# Reading a minibinder interface on a Galdieria DUF924 protein

Our target is a DUF924 domain-containing protein from Galdieria. The site is mostly helical, with aromatic side chains set among many charged ones, and we approach it with an 83-residue, three-helix minibinder.

Here is the target: MSKYLQEFAVQRAKAILDFWFGKTEEQLLYYDLCEDRQPMWFRGGDEVDKEIREKFGQDLVRADREEYASLLDDPNPRYRLALIILWDQFPRNMFRKDAKAFAWDAKAFALSKQLVSSSLDKKLRPIERVFAYLPFEHQENLQSQSESLRLFEDLKAEASNISDEATKSHFIAFADKLFSYAKLHYDIIERFGRFPHRNEYFGRETTEEEKQFLQDESKRFGQ

And here is the starting binder: SRYTASSFESIADSFSSGSPDAREFLQEMVRYEEEDFAEILAIARSSGSSSSSSEREELEELFEDFRADLRALRRLLRRHEAN

A model of the two together, with the target as the first chain:
């Protein structure tokens, strides 16, 4: 890989990270919860989807052409995190009500597994680790779901390192919310072995039990 | 692989198809692609003239990829501006 393409890939990784967290690496505090970005992450919206398509649609294509391959083993784990966001998060914004929302999940999961198995995830800030771990939560198998629960529990344990009581309290509240979402995903996979809300997009026949579950809109996750 | 996107033109067309905002969307994609091209040119200038022949070949291929992507976007944009 040429040094030009490697440097360009790093600049694109930084652009993805700066967009997603709402500030540069230098501005991001260690226990920052990025509260100004949480509405984008958890509620989304048509304007956010449009912005992501416009700014980063090219990056998705370039990554498919392997033009960002140098990021896969860069010593800085943040650049692999940028690829995880590009493959795990951005397709969900770009392809609403479409199986393409999930088409890159396997690639994101492979990187998340690599970061965890090598302990490089521990070099990321807690808020960054959230997105390094979400690909486990998105897998349609119970083993990955169990690992998701373990990873988010481990993230919450970081609160023991926080000396400021207000910061600690906000961190614990946020981590509890994340764990409850991970538990909801786990419970769905434990019950059905798959996410029923994806059946429509994959052309999978929905069972009567799954149909009953889907009528409870509070159980829906992503697309 | 089923996990790879189609061509750049196919993806851009998919995003813009059927949208009342298709022209504006494609104009913004062109602007961002031009900014990316300017960035890779700046990276190339900062490296000076000491590149190997294989590095220059990779850079020229990368420039052609940017030019091809811009041509694809401008083609799509013209289809929406013709009306």
């Amino acid at each position: 890989m040429s040094k030009y393409l490697q440097e360009f890939a790093v600049q694109r990784a930084k652009a993805i990270l700066d967009f997603w967290f709402g500030k540069t690496e230098e501005q991001l505090l260690y226990y920052d919860l990025c509260e100004d970005r949480q509405p984008m992450w958890f509620r989304g919206g048509d304007e956010v989807d449009k912005e992501i398509r416009e700014k980063f649609g090219q990056d998705l294509v370039r990554a498919d052409r392997e033009e960002y391959a140098s990021l896969l083993d860069d010593p800085n784990p943040r650049y692999r995190l940028a690829l995880i966001i590009l493959w795990d998060q951005f397709p969900r914004n770009m392809f609403r009500k479409d199986a393409k929302a999930f088409a890159w999940d396997a690639k994101a999961f492979a990187l998340s597994k690599q970061l965890v198995s090598s302990s490089l995830d521990k070099k990321l800030r807690p808020i960054e680790r959230v997105f390094a771990y979400l690909p486990f939560e998105h897998q349609e198998n119970l083993q990955s779901q169990s690992e998701s629960l373990r990873l988010f529990e481990d993230l919450k344990a970081e609160a023991s390192n926080i000396s400021d009581e207000a910061t600690k309290s906000h961190f614990i509240a946020f981590a509890d919310k994340l764990f409850s979402y991970a538990k909801l995903h786990y419970d769905i996979i434990e019950r059905f072995g798959r996410f029923p809300h994806r059946n429509e997009y994959f052309g999978r026949e929905t069972t009567e039990e799954e149909k009953q579950f889907l009528q409870d809109e509070s159980k829906r996750f992503g697309q | 692989s089923r996990y790879t996107a189609s061509s750049f033109e196919s993806i851009a067309d998919s995003f813009s198809s059927g949208s009342p905002d298709a022209r504006e969307f494609l104009q913004e994609m062109v602007r961002y692609e031009e900014e990316d091209f300017a960035e890779i040119l700046a990276i190339a200038r900062s490296s000076g003239s000491s590149s190997s022949s294989s590095e220059r070949e990779e850079l020229e291929e990368l420039f052609e990829d940017f030019r091809a992507d811009l041509r694809a976007l401008r083609r799509l944009l013209r289809r929406h501006e013709a009306n």

Every structure and binding effect we discuss comes from computation rather than measurement. Each round makes replacements in the binder and compares the result with the parent, the best design up to that point.

## 1. I11V+E28N

We begin with I11V+E28N, and predicted affinity rises. In the second helix, E28 sits against target E54, acid beside acid. Neutral N28 keeps that contact and adds a hydrogen bond, plausibly turning repulsion into attraction. In the first helix, V11 touches target V61 just as I11 does. We keep both replacements, though we cannot separate their effects.

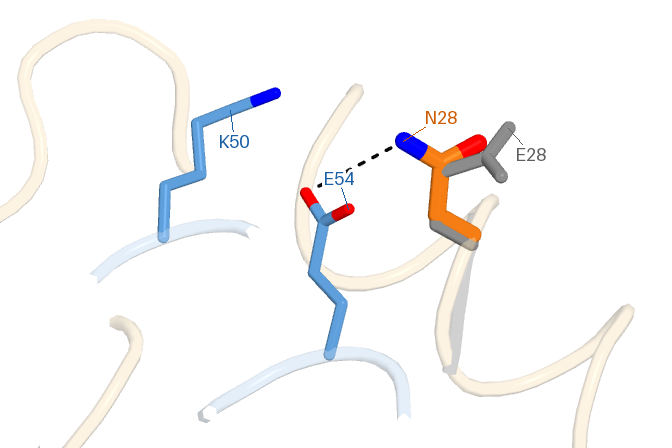
E28N near target K50 and E54, with the old side chain gray, the new one orange and target residues blue. Here and below, any dashes link polar atoms that lie close in one sampled model; a bond that most other predictions lack is treated as absent in the text.

## 2. R2L+T4S

R2L+T4S, in the N-terminal loop, is computed to be favorable. R2 has no lasting contact, whereas L2 rests on target K100, perhaps because leucine suits the lysine's hydrocarbon stem without bringing a like charge. T4 grazes target D64, and S4 grazes both D64 and W104. This design becomes the parent.

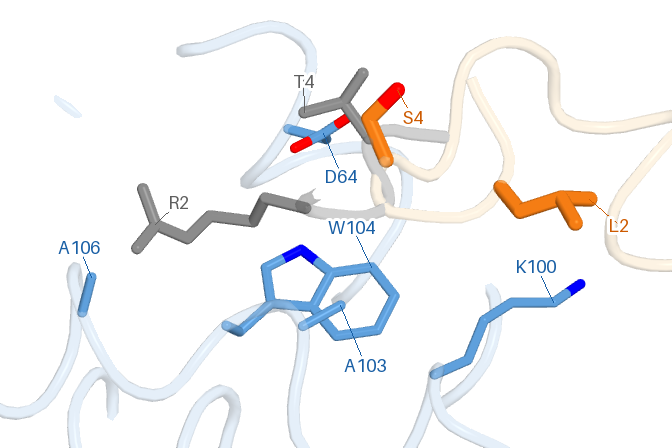
R2L and T4S with target D64, K100, A103 and W104.

## 3. F8M+F15V

With F8M+F15V, both in the first helix, predicted affinity falls sharply. M8 preserves the contacts with target Q58 and V61. F15, however, spans target R53, M94 and F95, and the smaller valine loses M94. Binder F25 also leaves target R53. I suspect an underfilled hydrophobic patch. The parent stays.

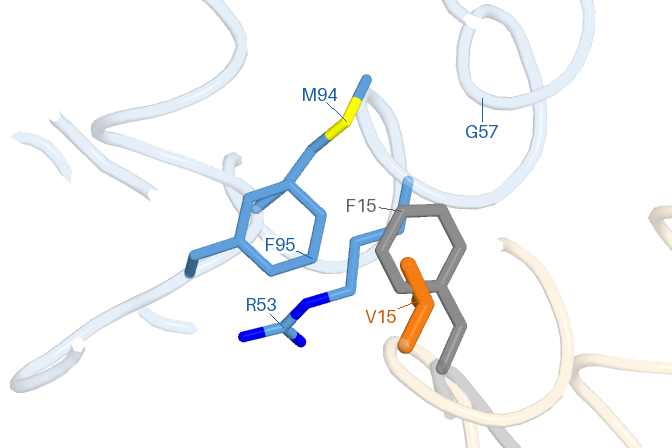
F15V with target R53, G57, M94 and F95.

## 4. F15D+F25W

F15D+F25W is computed to be strongly unfavorable, with no reliable pose to inspect. Aspartate would bring charge to the patch F15 covers, while tryptophan might crowd the place where F25 meets target K50, R53 and E54. We keep neither.

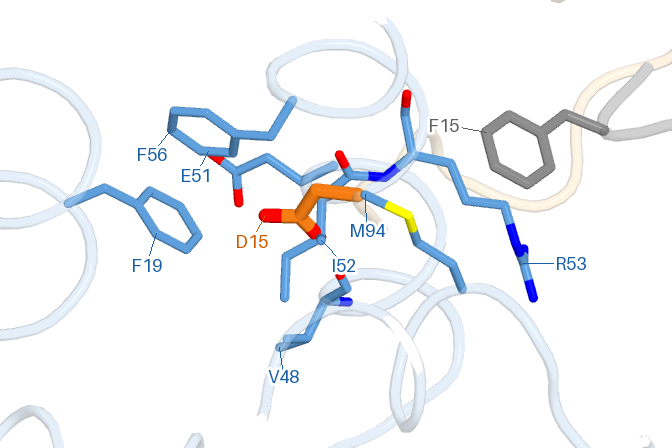
F15D, overlaid on the parent's pose, near target R53, F56 and M94.

## 5. Y3F+F15V

For Y3F+F15V, predicted affinity drops steeply, and the binder cannot be placed with confidence. Y3, which touches target A103 from the loop, loses only a hydroxyl. Notice that all three variants lacking F15 fare badly, which suggests its ring matters, although each carries a second replacement. The parent stands.

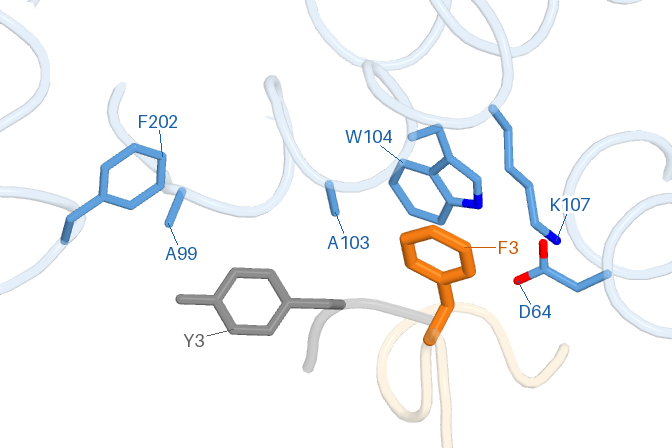
Y3F among target D64, A103 and W104.

## 6. Y32M+E55V

Y32M+E55V is computed to be unfavorable. In the second helix, Y32 lies across target E54 and K55, while methionine meets K55, G57 and Q58. In the third, V55 trades a salt bridge with target K3 for contact with target Y4. The binder shifts, and its F15 loses target R53 and M94, so the new contacts apparently do not repay the losses. We discard the pair.

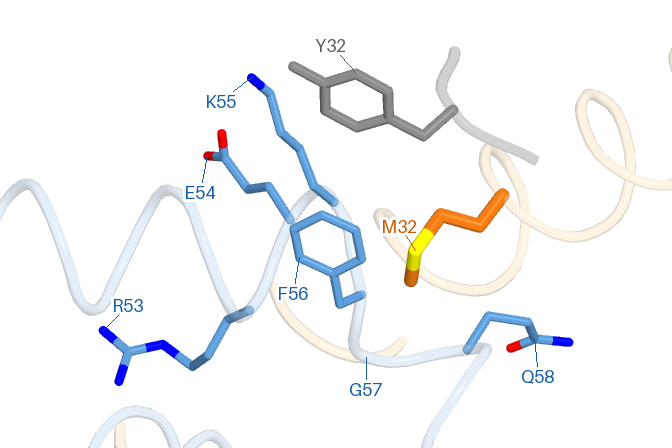
Y32M beside target E54, K55, G57 and Q58.

## 7. F8E+D36E

Predicted affinity falls heavily with F8E+D36E, leaving no dependable pose. Binder F8 covers target Q58 and V61, probably a poor place to bury an acid. D36, in the second helix, forms salt bridges with target R12 and R62; glutamate keeps the charge, but its extra length may spoil the geometry. Neither is retained.

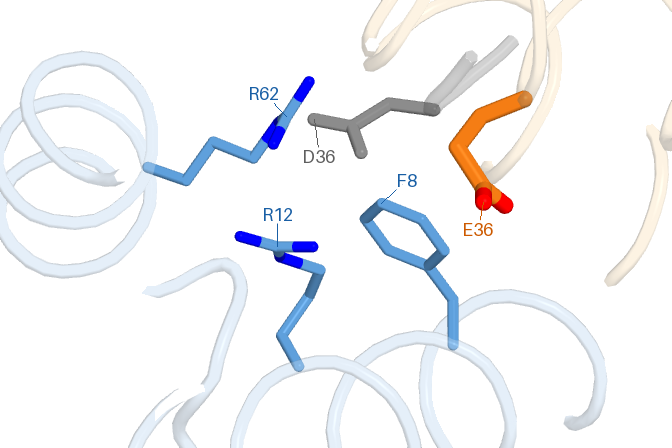
D36E, superimposed on the parent's pose, with target F8, R12 and R62.

## 8. A5K+E58Q

A5K+E58Q is computed to be very unfavorable, and the pose is uncertain. In the loop, A5 nestles against target V61 and D64, with a backbone hydrogen bond to D64. Lysine might simply be too long there. E58, in the third helix, touches only target S2, which explains little. We stay with the parent.

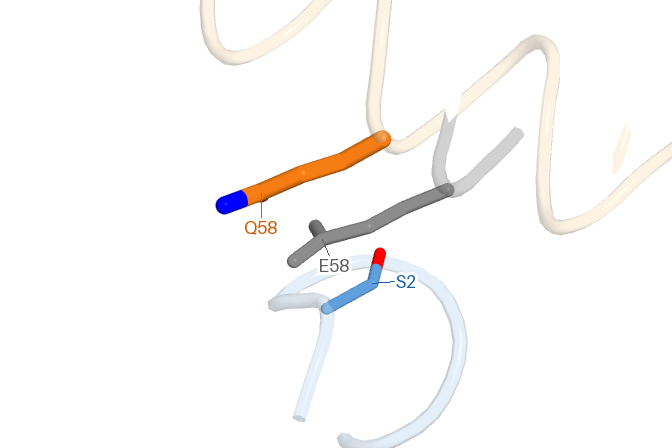
E58Q next to target S2.

## 9. V11A+E55S

V11A+E55S brings a large fall in predicted affinity, with no trustworthy placement. Alanine offers target V61 less hydrophobic surface than valine does, and serine cannot supply E55's salt bridge to target K3. Either loss could matter, and both replacements are dropped.

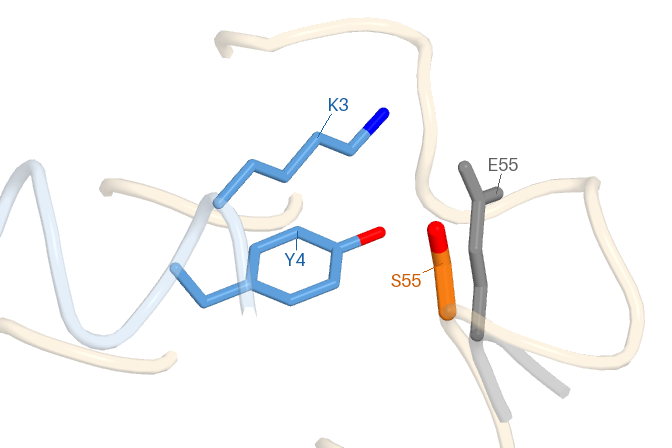
E55S, laid onto the parent's pose, near target K3 and Y4.

## 10. D36W+E39S

D36W+E39S, in the second helix, is computed to be highly unfavorable. Tryptophan contacts target L5, F8 and R62 but gives up both arginine salt bridges, while S39 still touches target F8 as E39 does. The binder moves, and its F15 loses target M94. Bulk seems a poor substitute for charge pairing here, and the parent remains.

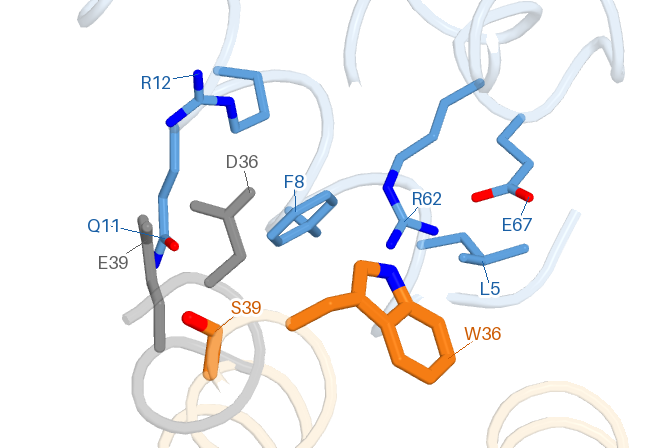
D36W and E39S with target L5, F8, R12 and R62.

## 11. E33D+L59D

When we try E33D+L59D, predicted affinity plunges and no convincing pose emerges. From the second helix, E33 touches target Q58 and pairs with R62, which a shorter acid may struggle to reach. In the third, aspartate would put charge where L59 meets the ring of target Y4. We set both aside.

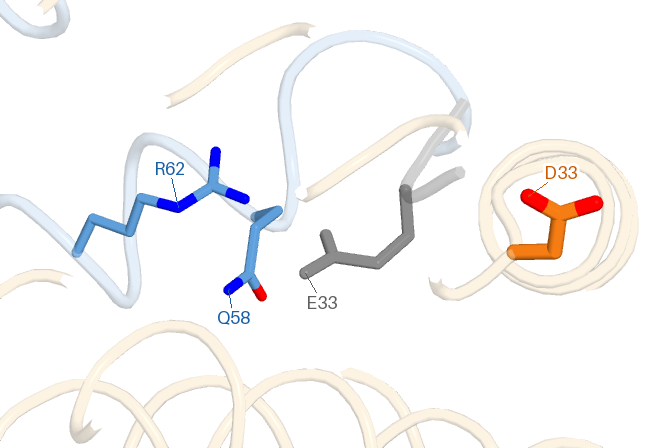
E33D, overlaid on the parent's pose, with target Q58 and R62.

## 12. I40M+E58N

Predicted affinity falls with I40M+E58N. In the second helix, M40 keeps isoleucine's partners, target Y4 and F8, while N58 only brushes target S2, which E58 rests against. A flexible methionine may fit the rings less snugly, but the contacts offer no clear explanation. The parent is unchanged.

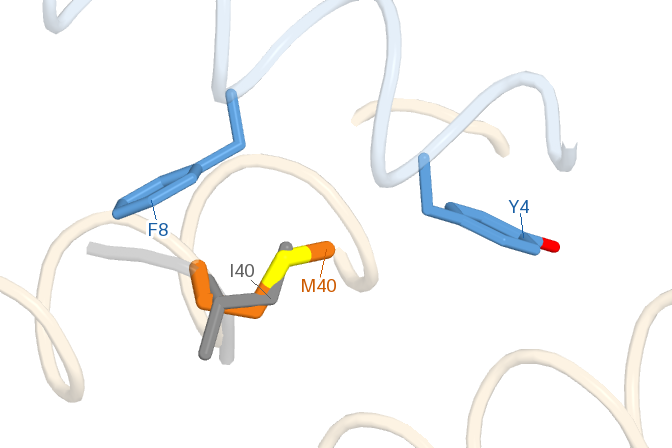
I40M beside target Y4 and F8.

## 13. E33L+L62W

E33L+L62W is computed to be strongly unfavorable, without a credible pose. Leucine cannot reproduce E33's salt bridge to target R62. In the third helix, L62 meets target L5, leucine against leucine, and tryptophan may overfill that space. Neither goes forward.

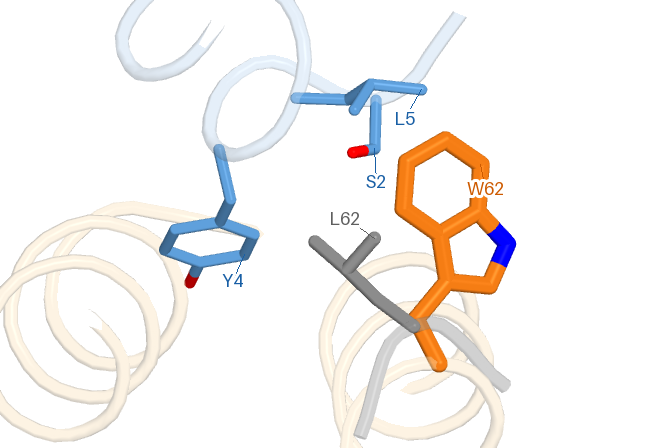
L62W, superimposed on the parent's pose, near target S2, Y4 and L5.

## 14. E33Y+I43S

With E33Y+I43S, predicted affinity declines steeply, and the placement is unreliable. Tyrosine also forfeits the salt bridge to target R62. Farther along the second helix, I43 covers target Y4, E7 and F8, a surface that small, polar serine probably leaves exposed. We retain the parent.

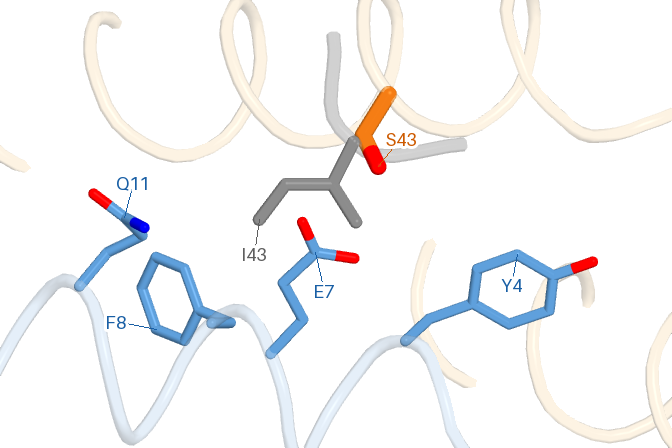
I43S, laid onto the parent's pose, with target Y4, E7 and F8.

## 15. S6K+D69K

S6K+D69K is computed to be very unfavorable, and no pose can be trusted. Loop residue S6 has no consistent contact in the parent. D69, in the third helix, hydrogen-bonds to target Q58 and pairs with R65, so reversing its charge would likely bring repulsion. We leave both behind.

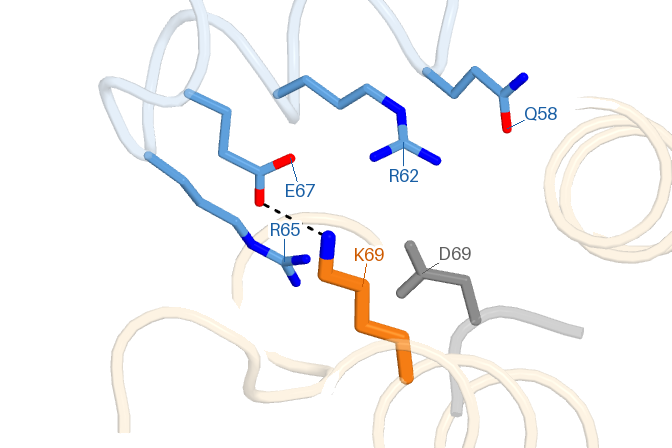
D69K with target Q58, R62, R65 and E67.

## 16. N28R+Y32K

N28R+Y32K sends predicted affinity far down, leaving the pose in doubt. You might expect positive charges to suit target E54, but target K50 and K55 lie nearby. The pair also removes N28's hydrogen-bonding amide and Y32's ring, which may serve this surface better. The parent holds.

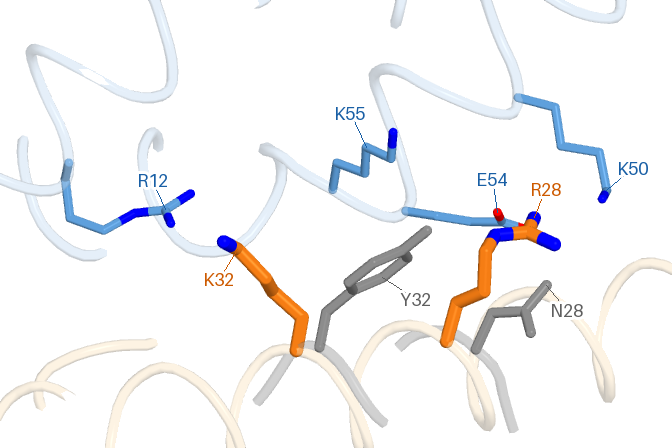
N28R and Y32K, overlaid on the parent's pose, near target K50, E54 and K55.

## 17. Y3F+F8M

With Y3F+F8M, predicted affinity rises sharply. Y3 touches target A103, but F3 settles against target F95 and K100, where a ring without a hydroxyl may fit better. M8 keeps target Q58 and V61. Meanwhile, binder S6 gains backbone hydrogen bonds to target D64 and R65, and F15 adds target G57.

Remember that each replacement fared badly alongside F15V, which now points to F15V as the likely liability. We cannot divide the credit for this gain, and we keep both.

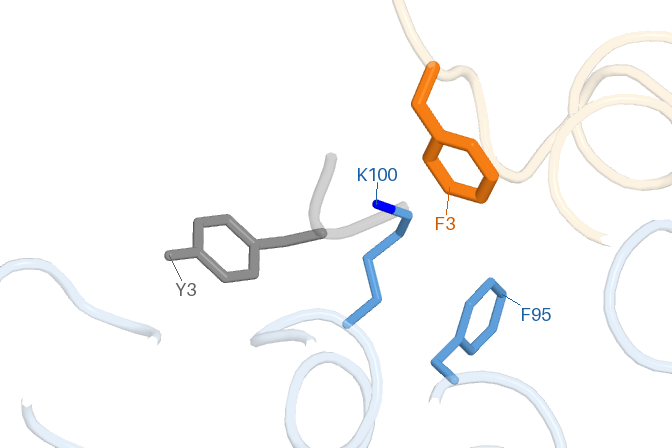
Y3F with target F95 and K100, the old binder laid onto the new pose.

## What this target wants

The best design comes from round 17 and carries R2L+Y3F+T4S+F8M+I11V+E28N. It has a confidently modelled interface and a predicted affinity far above that of the starting binder.

Here is its sequence: SLFSASSMESVADSFSSGSPDAREFLQNMVRYEEEDFAEILAIARSSGSSSSSSEREELEELFEDFRADLRALRRLLRRHEAN

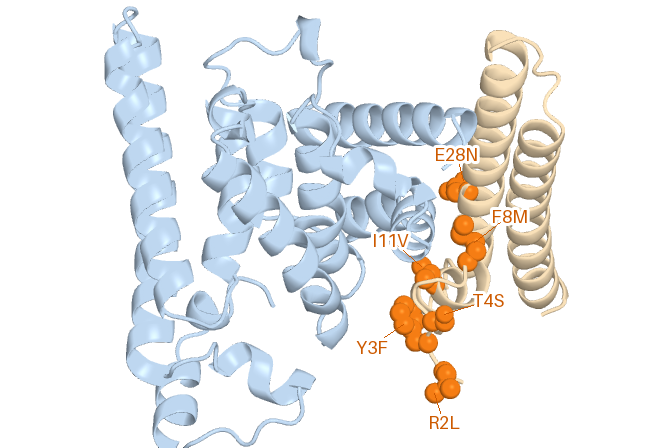
The final complex, with the target pale blue, the binder pale orange and side chains that differ from the start as orange spheres.

So what do the predictions favor? Since the replacements come in pairs, these lessons are inferences. First, they favor hydrophobic cover in three places. Binder F15 and F3 meet the region around target F95, with F15 also reaching M94. Binder M8 and V11 cover target V61. Binder I40, I43, L59 and L62 lie against the helix bearing target Y4, L5 and F8.

Second, they favor acids facing the target's arginines: binder D36 for R12 and R62, E33 for R62, and D69 for R65. Beside target E54, they prefer a neutral hydrogen-bonding residue at binder position 28, flanked by aromatic F25 and Y32.

Finally, the predictions argue against shrinking F15, putting charge into hydrophobic contacts, altering those acids, or adding bulk where a small residue already fits.